# Nanobody variants against an alpha-D-phosphohexomutase C-terminal domain-containing protein

The target is a bacterial alpha-D-phosphohexomutase C-terminal domain-containing protein.

Target sequence: MLNYSLFPSSGEINSKLDHPKAAIDRVFLAYEAAAENIDYTDGISMEFADWRFNLRSSNTEPVVRLNVESRGDEALMQEKITAILALLRG

Starting nanobody, numbered sequentially along the chain: QVQLVESGGGMVQPGGSLRLSCAASGFTFGDHAMSWVRRAPGKGPEWVSTITPFSGITYYADSVKGRFTISRDNAKNTLYLQMNSLKPEDTALYYCARVRGTPGGGLRPVHWGQGTQVTVSS

Structure prediction before any mutation:
Amino acid sequence: MLNYSLFPSSGEINSKLDHPKAAIDRVFLAYEAAAENIDYTDGISMEFADWRFNLRSSNTEPVVRLNVESRGDEALMQEKITAILALLRG
Amino acid sequence: QVQLVESGGGMVQPGGSLRLSCAASGFTFGDHAMSWVRRAPGKGPEWVSTITPFSGITYYADSVKGRFTISRDNAKNTLYLQMNSLKPEDTALYYCARVRGTPGGGLRPVHWGQGTQVTVSS
């Protein structure tokens, strides 16, 4: 039950946006300096001390997909979801 | 490790054009915002232009807007600055910079080269 209590996850949150790559730029630049690790294998994944996110876009549809996880901190996860969605919508 | 090598500077008359290049190595060029910054004699650094990593959106200082065009070729790891309608006040040492986004929405240079001199005079 590690995932239940230790790693709250948003699941996949889809946003339909007019300019997906510009939205991704905004999130990337907002968090780049604070990230402890950035992986580009599946879109952009950023890891922080107590949370992480993955951000992906479709090559064919104007959709950006967000997943946020935290280390046992549901409130932190929800805070970051709200902040990142605000940046995506610009 | 990270290297940024600017070229293409020189002397030109007012109204002339120059194209600056910046060869990048030691990092994944396409994943980073890139900027041009200039330093006029006796002055501090002045931001000129930025291009974003994933959408390629461009931004310009008011003093160069409409005259300068930043571009990048990620396949060649090269950043460019096309400078048209050059003025004496554009005289400066021009630096290519890898920049990092900050939480306040600004950009901070984290690496830059030695610069290339642009001199605009009659």

All structures and outcomes below are computed with a structural model and, though plausible, have not been checked by experiment.

## 1. V to L at position 99

The first variant changes V to L at binder position 99, in CDR3, where the valine only grazes target E32. It comes out behind the starting design in the prediction, so the start remains the incumbent, the best design so far. The model cannot place the variant reliably, a result that so marginal a contact does not explain.

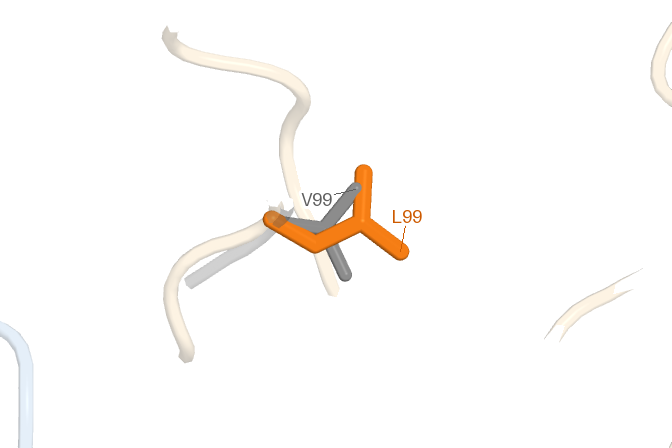
V to L at position 99, with the old side chain gray and the new one orange; target residues, blue in the close-ups, are too distant to appear here. The close-ups each come from a single predicted structure, whose polar contacts are dashed; the text goes by what most predictions agree on, which may be fewer bonds.

## 2. T to L at position 52

Binder T52, in CDR2, rests against target D25 and hydrogen bonds to it. With leucine here, the nanobody is expected to be a stronger binder, and it becomes the incumbent. L52 still lies against D25 but cannot form the side-chain hydrogen bond. The larger nonpolar surface probably more than repays that loss.

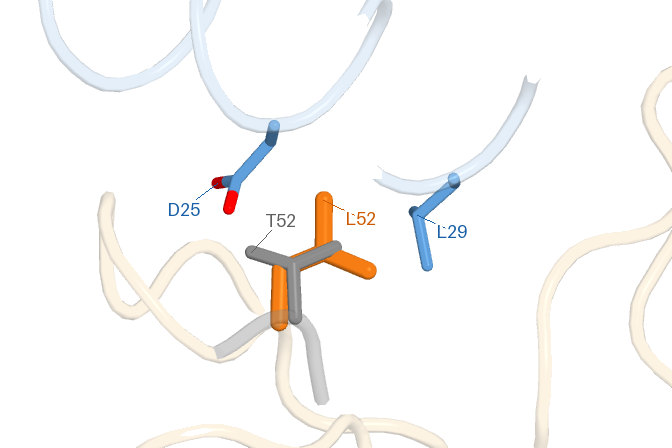
T to L at position 52, beside target D25 and L29.

## 3. L to R at position 52

This edit replaces the new binder L52, which contacts target D25, with arginine. The predicted effect is negative, and leucine stays. R52 reaches both D25 and L29 of the target but shows no salt bridge to the aspartate. It may cost more to shield its charge from water than the added contact returns.

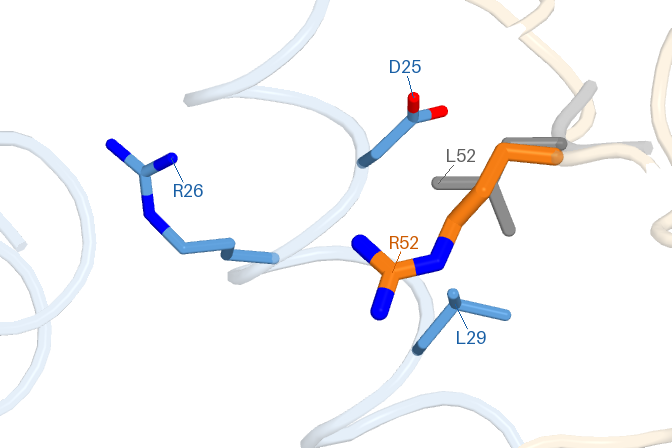
L to R at position 52, with target D25, R26 and L29.

## 4. S to T at position 55 and T to G at position 102

Binder S55, in CDR2, sits against target K21 and A22 and hydrogen bonds to target D25 through both backbone and side chain. Binder T102, in CDR3, brushes target L29 and A30. Changing them to threonine and glycine, respectively, puts the variant far behind the incumbent in the prediction. No dependable binding geometry emerges. The added methyl could crowd position 55, or glycine could loosen CDR3, but the effects cannot be separated.

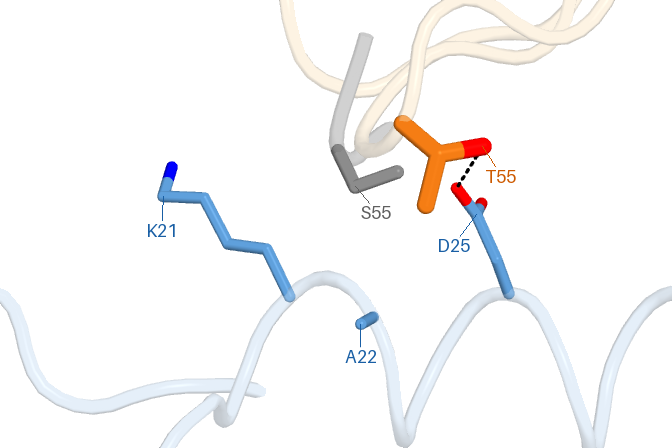
S to T at position 55, with target K21, A22 and D25.

## 5. F to Y at position 54

Tyrosine replaces binder F54, a CDR2 residue that nestles against target I24, D25, F28 and I44 and makes a backbone hydrogen bond to D25. The variant is expected to be a much weaker binder than the incumbent, and its placement is uncertain. Tyrosine adds only a hydroxyl, which suggests that this largely hydrophobic site lacks either room or a polar partner for it.

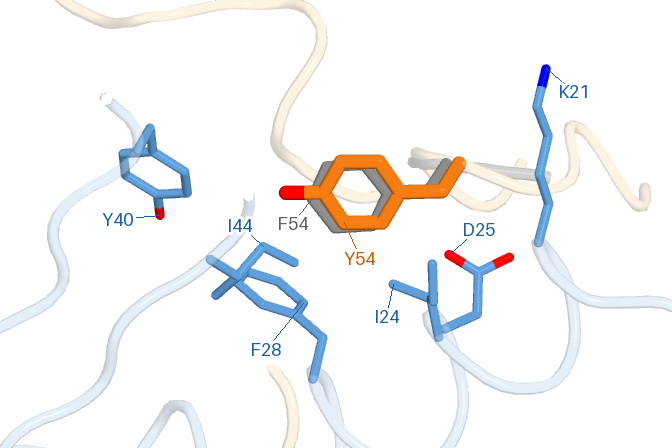
F to Y at position 54, among target residues including I24, D25, F28 and I44.

## 6. S to A at position 55

Changing binder S55 to alanine removes the hydroxyl that bonds to target D25, next to target K21 and A22. The predicted effect is strongly negative, and the edit is dropped. The model finds no convincing complex. Alanine is too small to cause crowding, so the lost hydrogen bond is the likely cause.

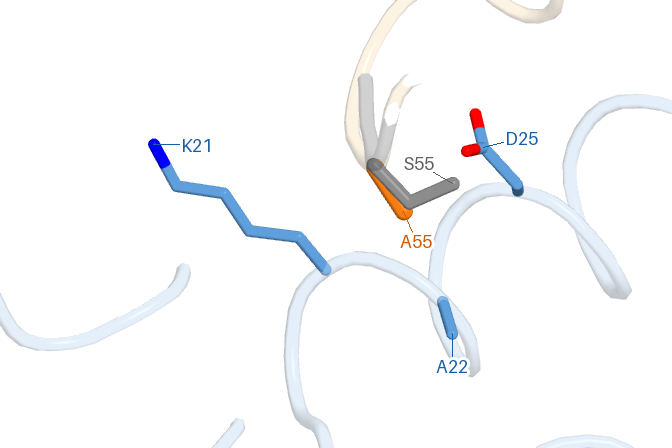
S to A at position 55, facing target K21, A22 and D25.

## 7. S to Y at position 55

Here tyrosine takes the place of binder S55 against target K21, A22 and D25. In the prediction, this variant falls far behind the incumbent. Its bound arrangement is unresolved. Tyrosine has a hydroxyl too, but carries it on a bulky ring, probably too far out to reproduce serine's bond to D25.

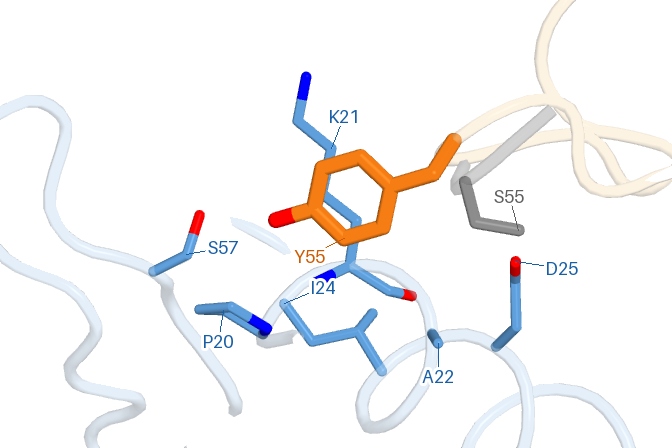
S to Y at position 55, overlaid on the incumbent's pose, with nearby target residues including K21, A22 and D25.

## 8. P to Y at position 53

Binder P53, which leans on target F28 from CDR2, becomes tyrosine. A much weaker binder is expected, so proline is retained. The variant has no trustworthy position on the target. Proline restricts the backbone and may hold binder F54 and S55 in place, although the bulk of tyrosine could also be responsible.

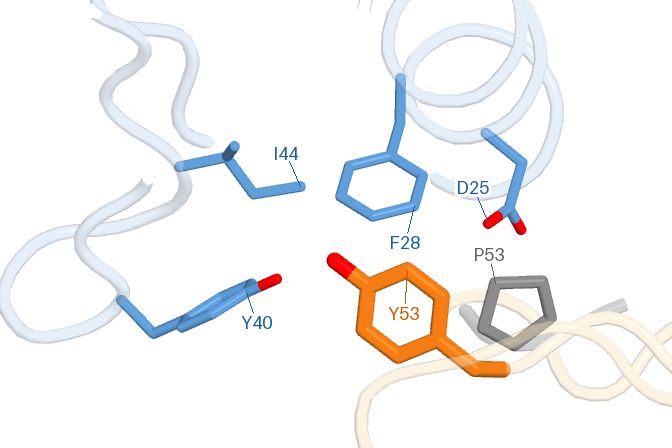
P to Y at position 53, with target D25, F28, Y40 and I44.

## 9. D to N at position 31

In CDR1, binder D31 lies against target Y40, and the edit converts it to asparagine. The variant comes out ahead in the prediction and is the new incumbent. N31 keeps the same contact. Because the shape hardly changes, the gain plausibly comes from removing a negative charge beside the aromatic ring.

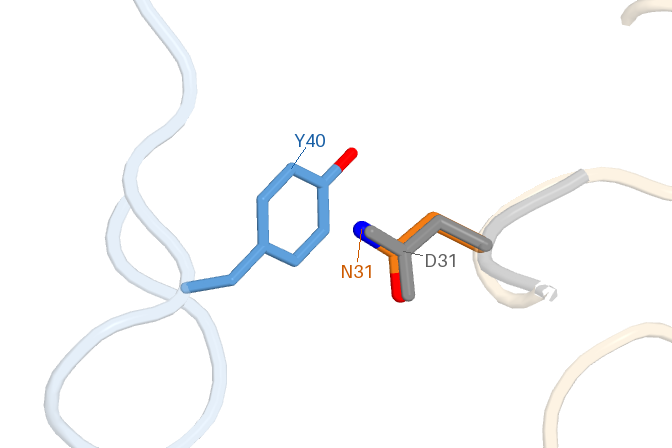
D to N at position 31, next to target Y40.

## 10. P to A at position 103

Alanine replaces binder P103, a CDR3 residue with no consistent target contact. The prediction is essentially unchanged, and the incumbent keeps its proline. A103 also forms no lasting contact, and the loop apparently does not depend on proline's rigidity here.

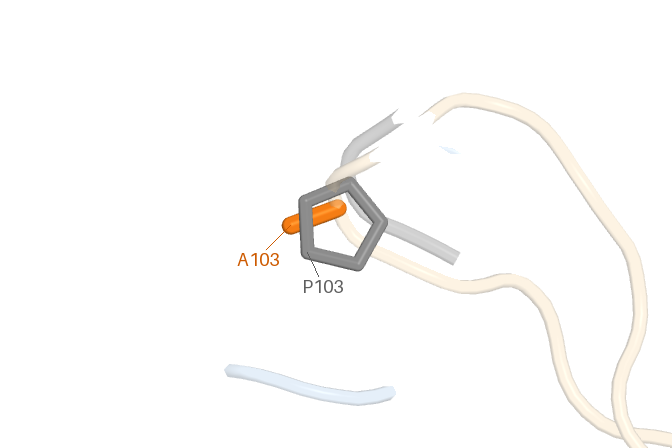
P to A at position 103, with no target residue near enough to show.

## 11. V to L at position 99 and R to Q at position 100

Two CDR3 residues change together. Binder V99, which has no stable target contact in the incumbent, becomes leucine, and binder R100, which rests on target E32 and A33, becomes glutamine. The predicted effect is positive, and both edits are carried forward.

Q100 retains the contacts with E32 and A33, L99 lightly touches E32, and binder G101 gains a backbone-to-backbone hydrogen bond with target A33. The pair may let the loop settle more closely on the helix. L99 alone is unfavorable in variant 1, which hints at a role for glutamine, but the background differs and Q100 is not tested without L99.

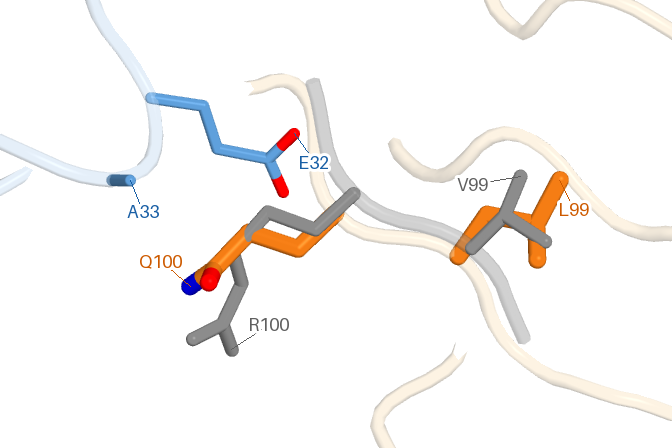
R to Q at position 100 and V to L at position 99, with target E32 and A33.

## 12. Q to H at position 100

This variant exchanges binder Q100, in contact with target E32 and A33, for histidine. It is expected to be a weaker binder than the incumbent and is set aside. H100 touches only E32, and binder G101 loses its backbone bond to target A33. The rigid ring probably follows the helix surface less well than a flexible glutamine does.

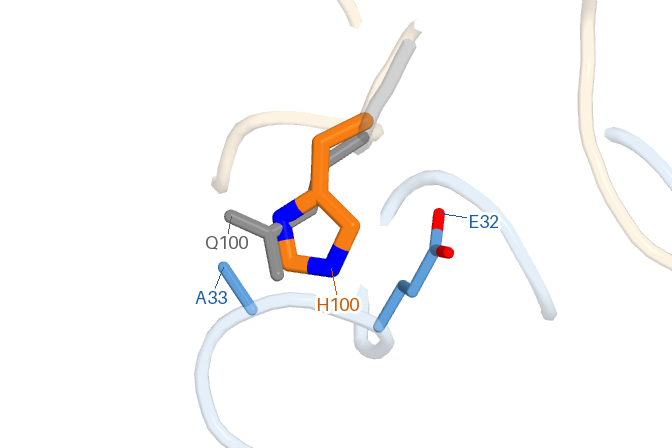
Q to H at position 100, beside target E32 and A33.

## 13. S to R at position 55 and Q to R at position 100

Arginine replaces both binder S55, which engages target K21, A22 and D25, and binder Q100, which meets target E32 and A33. The variant trails the incumbent by a wide margin in the prediction. Its contacts cannot be assigned with confidence. Earlier designs dock with R100, so suspicion falls mainly on a long, charged side chain at position 55, though that edit is not isolated.

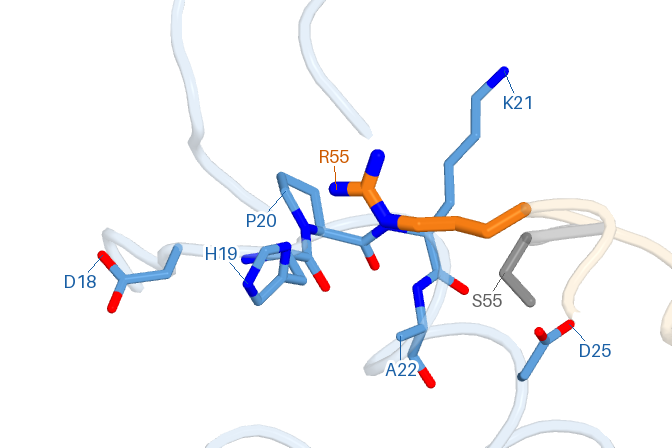
S to R at position 55, superposed on the incumbent's pose, near target residues including K21, A22 and D25.

## 14. L to R at position 52 and S to T at position 55

Binder L52 and S55 both contact target D25, and the serine also touches target K21 and A22. With arginine at 52 and threonine at 55, the predicted effect is large and negative, and neither edit is kept. The model settles on no clear binding mode. R52 is already unfavorable alone, and threonine's branch may also disturb the hydroxyl's approach to D25.

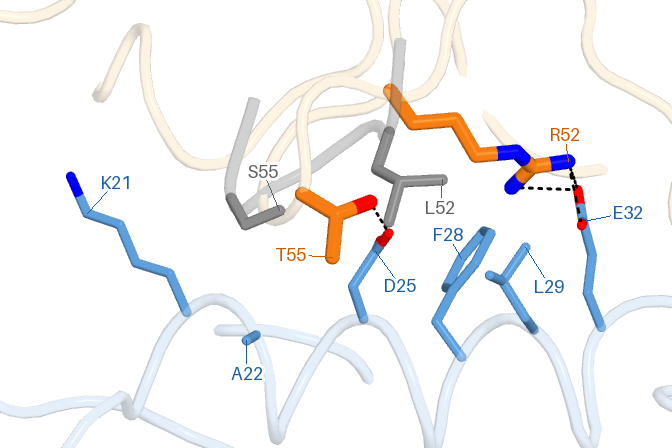
S to T at position 55 and L to R at position 52, with target residues including K21, A22, D25 and L29.

## 15. N to A at position 31 and P to F at position 103

Binder N31, against target Y40, becomes alanine, while binder P103, now just skimming target A30, becomes phenylalanine. This combination comes out behind in the prediction, leaving the incumbent in place.

A31 still meets Y40, F103 rests on target A30, and binder T28 also reaches Y40, but binder P53 loses contact with target F28. The new peripheral contacts may fail to offset a poorer fit at the center. Neither edit can be blamed individually.

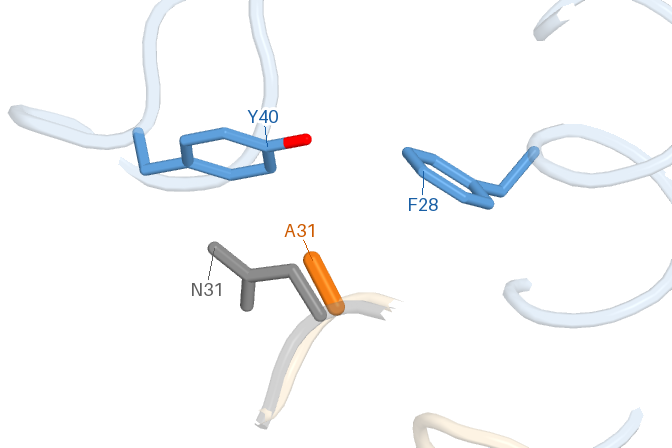
N to A at position 31, with target F28 and Y40.

## 16. S to I at position 55

The edit puts isoleucine in place of binder S55, the hydrogen-bond partner of target D25 and neighbor of target K21 and A22. The result is expected to be a far weaker binder than the incumbent, and it yields no reliable complex. A branched hydrocarbon cannot supply the side-chain bond and probably crowds the helix as well.

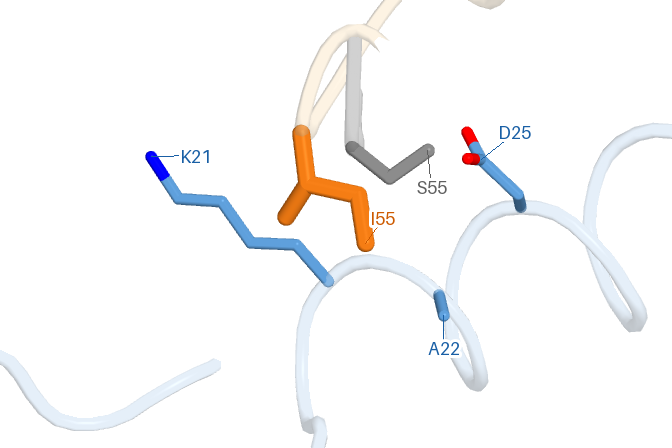
I in place of S at position 55, laid onto the incumbent's pose beside target K21, A22 and D25.

## 17. N to E at position 31

Glutamate replaces binder N31 at its contact with target Y40. The predicted effect is negative, so asparagine stays. E31 maintains that contact, and binder P53 gains one with target L29, so lost packing does not account for the result. Both acidic residues tried here fare worse than asparagine, which points to negative charge as the liability.

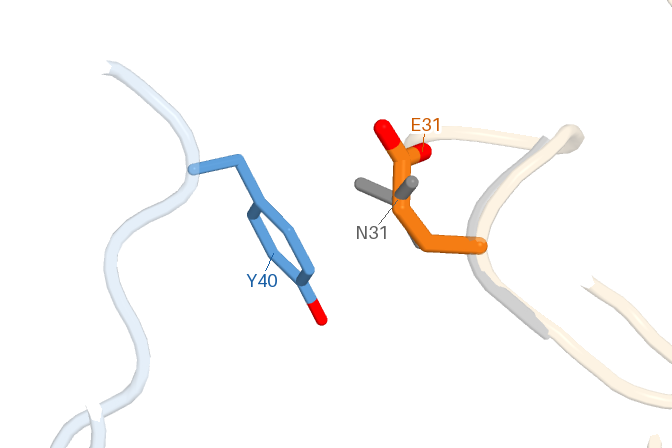
N to E at position 31, alongside target Y40.

## 18. L to W at position 107

Binder L107, in CDR3, makes a hydrophobic contact with target L29 and is changed to tryptophan. The prediction places this variant far behind the incumbent. W107 still meets L29, but binder P53 no longer contacts target D25, and binder G101 loses its backbone bond to target A33. The large indole seems to shift both CDR2 and CDR3 on the helix.

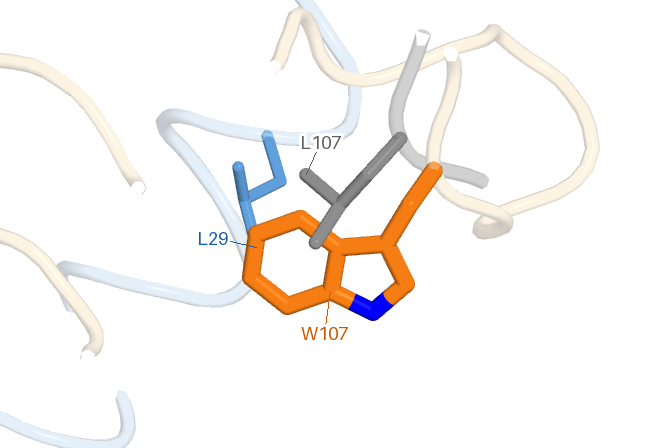
L to W at position 107, against target L29.

## 19. S to N at position 55 and L to K at position 107

Asparagine replaces binder S55 at target K21, A22 and D25, and lysine replaces binder L107 at target L29. The variant is expected to be a much weaker binder, and the incumbent stands. The model is unsure how it would dock. Asparagine may not match serine's bonding geometry, and lysine brings charge to a hydrophobic contact; either or both could matter.

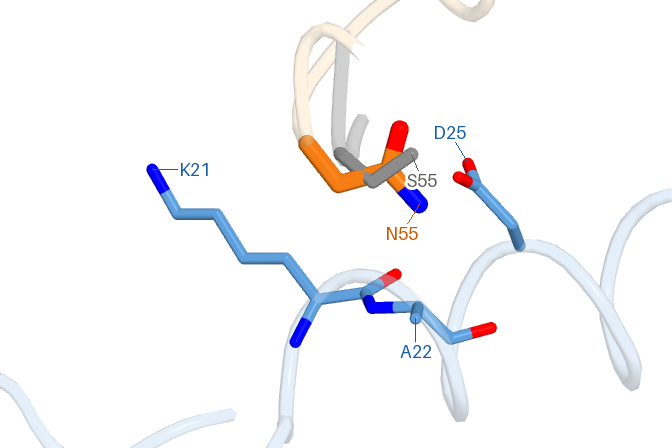
S to N at position 55, overlaid on the incumbent's pose with target K21, A22 and D25.

## The final design and what the target favors

The best design is variant 11, which comes out far ahead of the start in the prediction. It carries D to N at position 31, T to L at position 52, V to L at position 99 and R to Q at position 100, and its interface is modelled with confidence.

Final sequence: QVQLVESGGGMVQPGGSLRLSCAASGFTFGNHAMSWVRRAPGKGPEWVSTILPFSGITYYADSVKGRFTISRDNAKNTLYLQMNSLKPEDTALYYCARLQGTPGGGLRPVHWGQGTQVTVSS

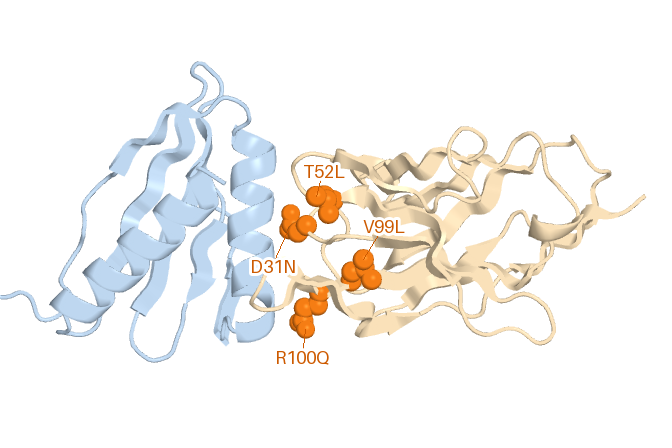
The whole final complex, with the target pale blue, the binder pale orange and the side chains that differ from the start as orange spheres.

The predictions favor a binder whose CDR2 fits closely around target D25 and F28. That means proline at position 53, phenylalanine at 54 against the hydrophobic patch of target I24, F28 and I44, and serine at 55, offering a small hydroxyl-bearing side chain to D25. Every variant that alters one of these residues falls far behind. At position 52, nonpolar leucine is preferred to threonine or arginine.

Farther along the helix, the predictions favor a CDR3 close enough to form backbone hydrogen bonds, from binder G101 to target E32 and A33 and from binder T102 to target L29. Flexible, neutral glutamine at 100, alongside leucine at 99, suits this arrangement, as does a medium-sized hydrophobic residue at 107. In CDR1, a neutral amide at 31 is preferred against target Y40, while binder H32 hydrogen bonds to target E32.

The changes to avoid, according to the predictions, are replacements at binder positions 53 to 55, negative charge at 31, arginine at 52, histidine at 100 and tryptophan at 107. Added contacts at the edge appear to be worth less than preserving the fit of CDR2 and the backbone bonds of CDR3.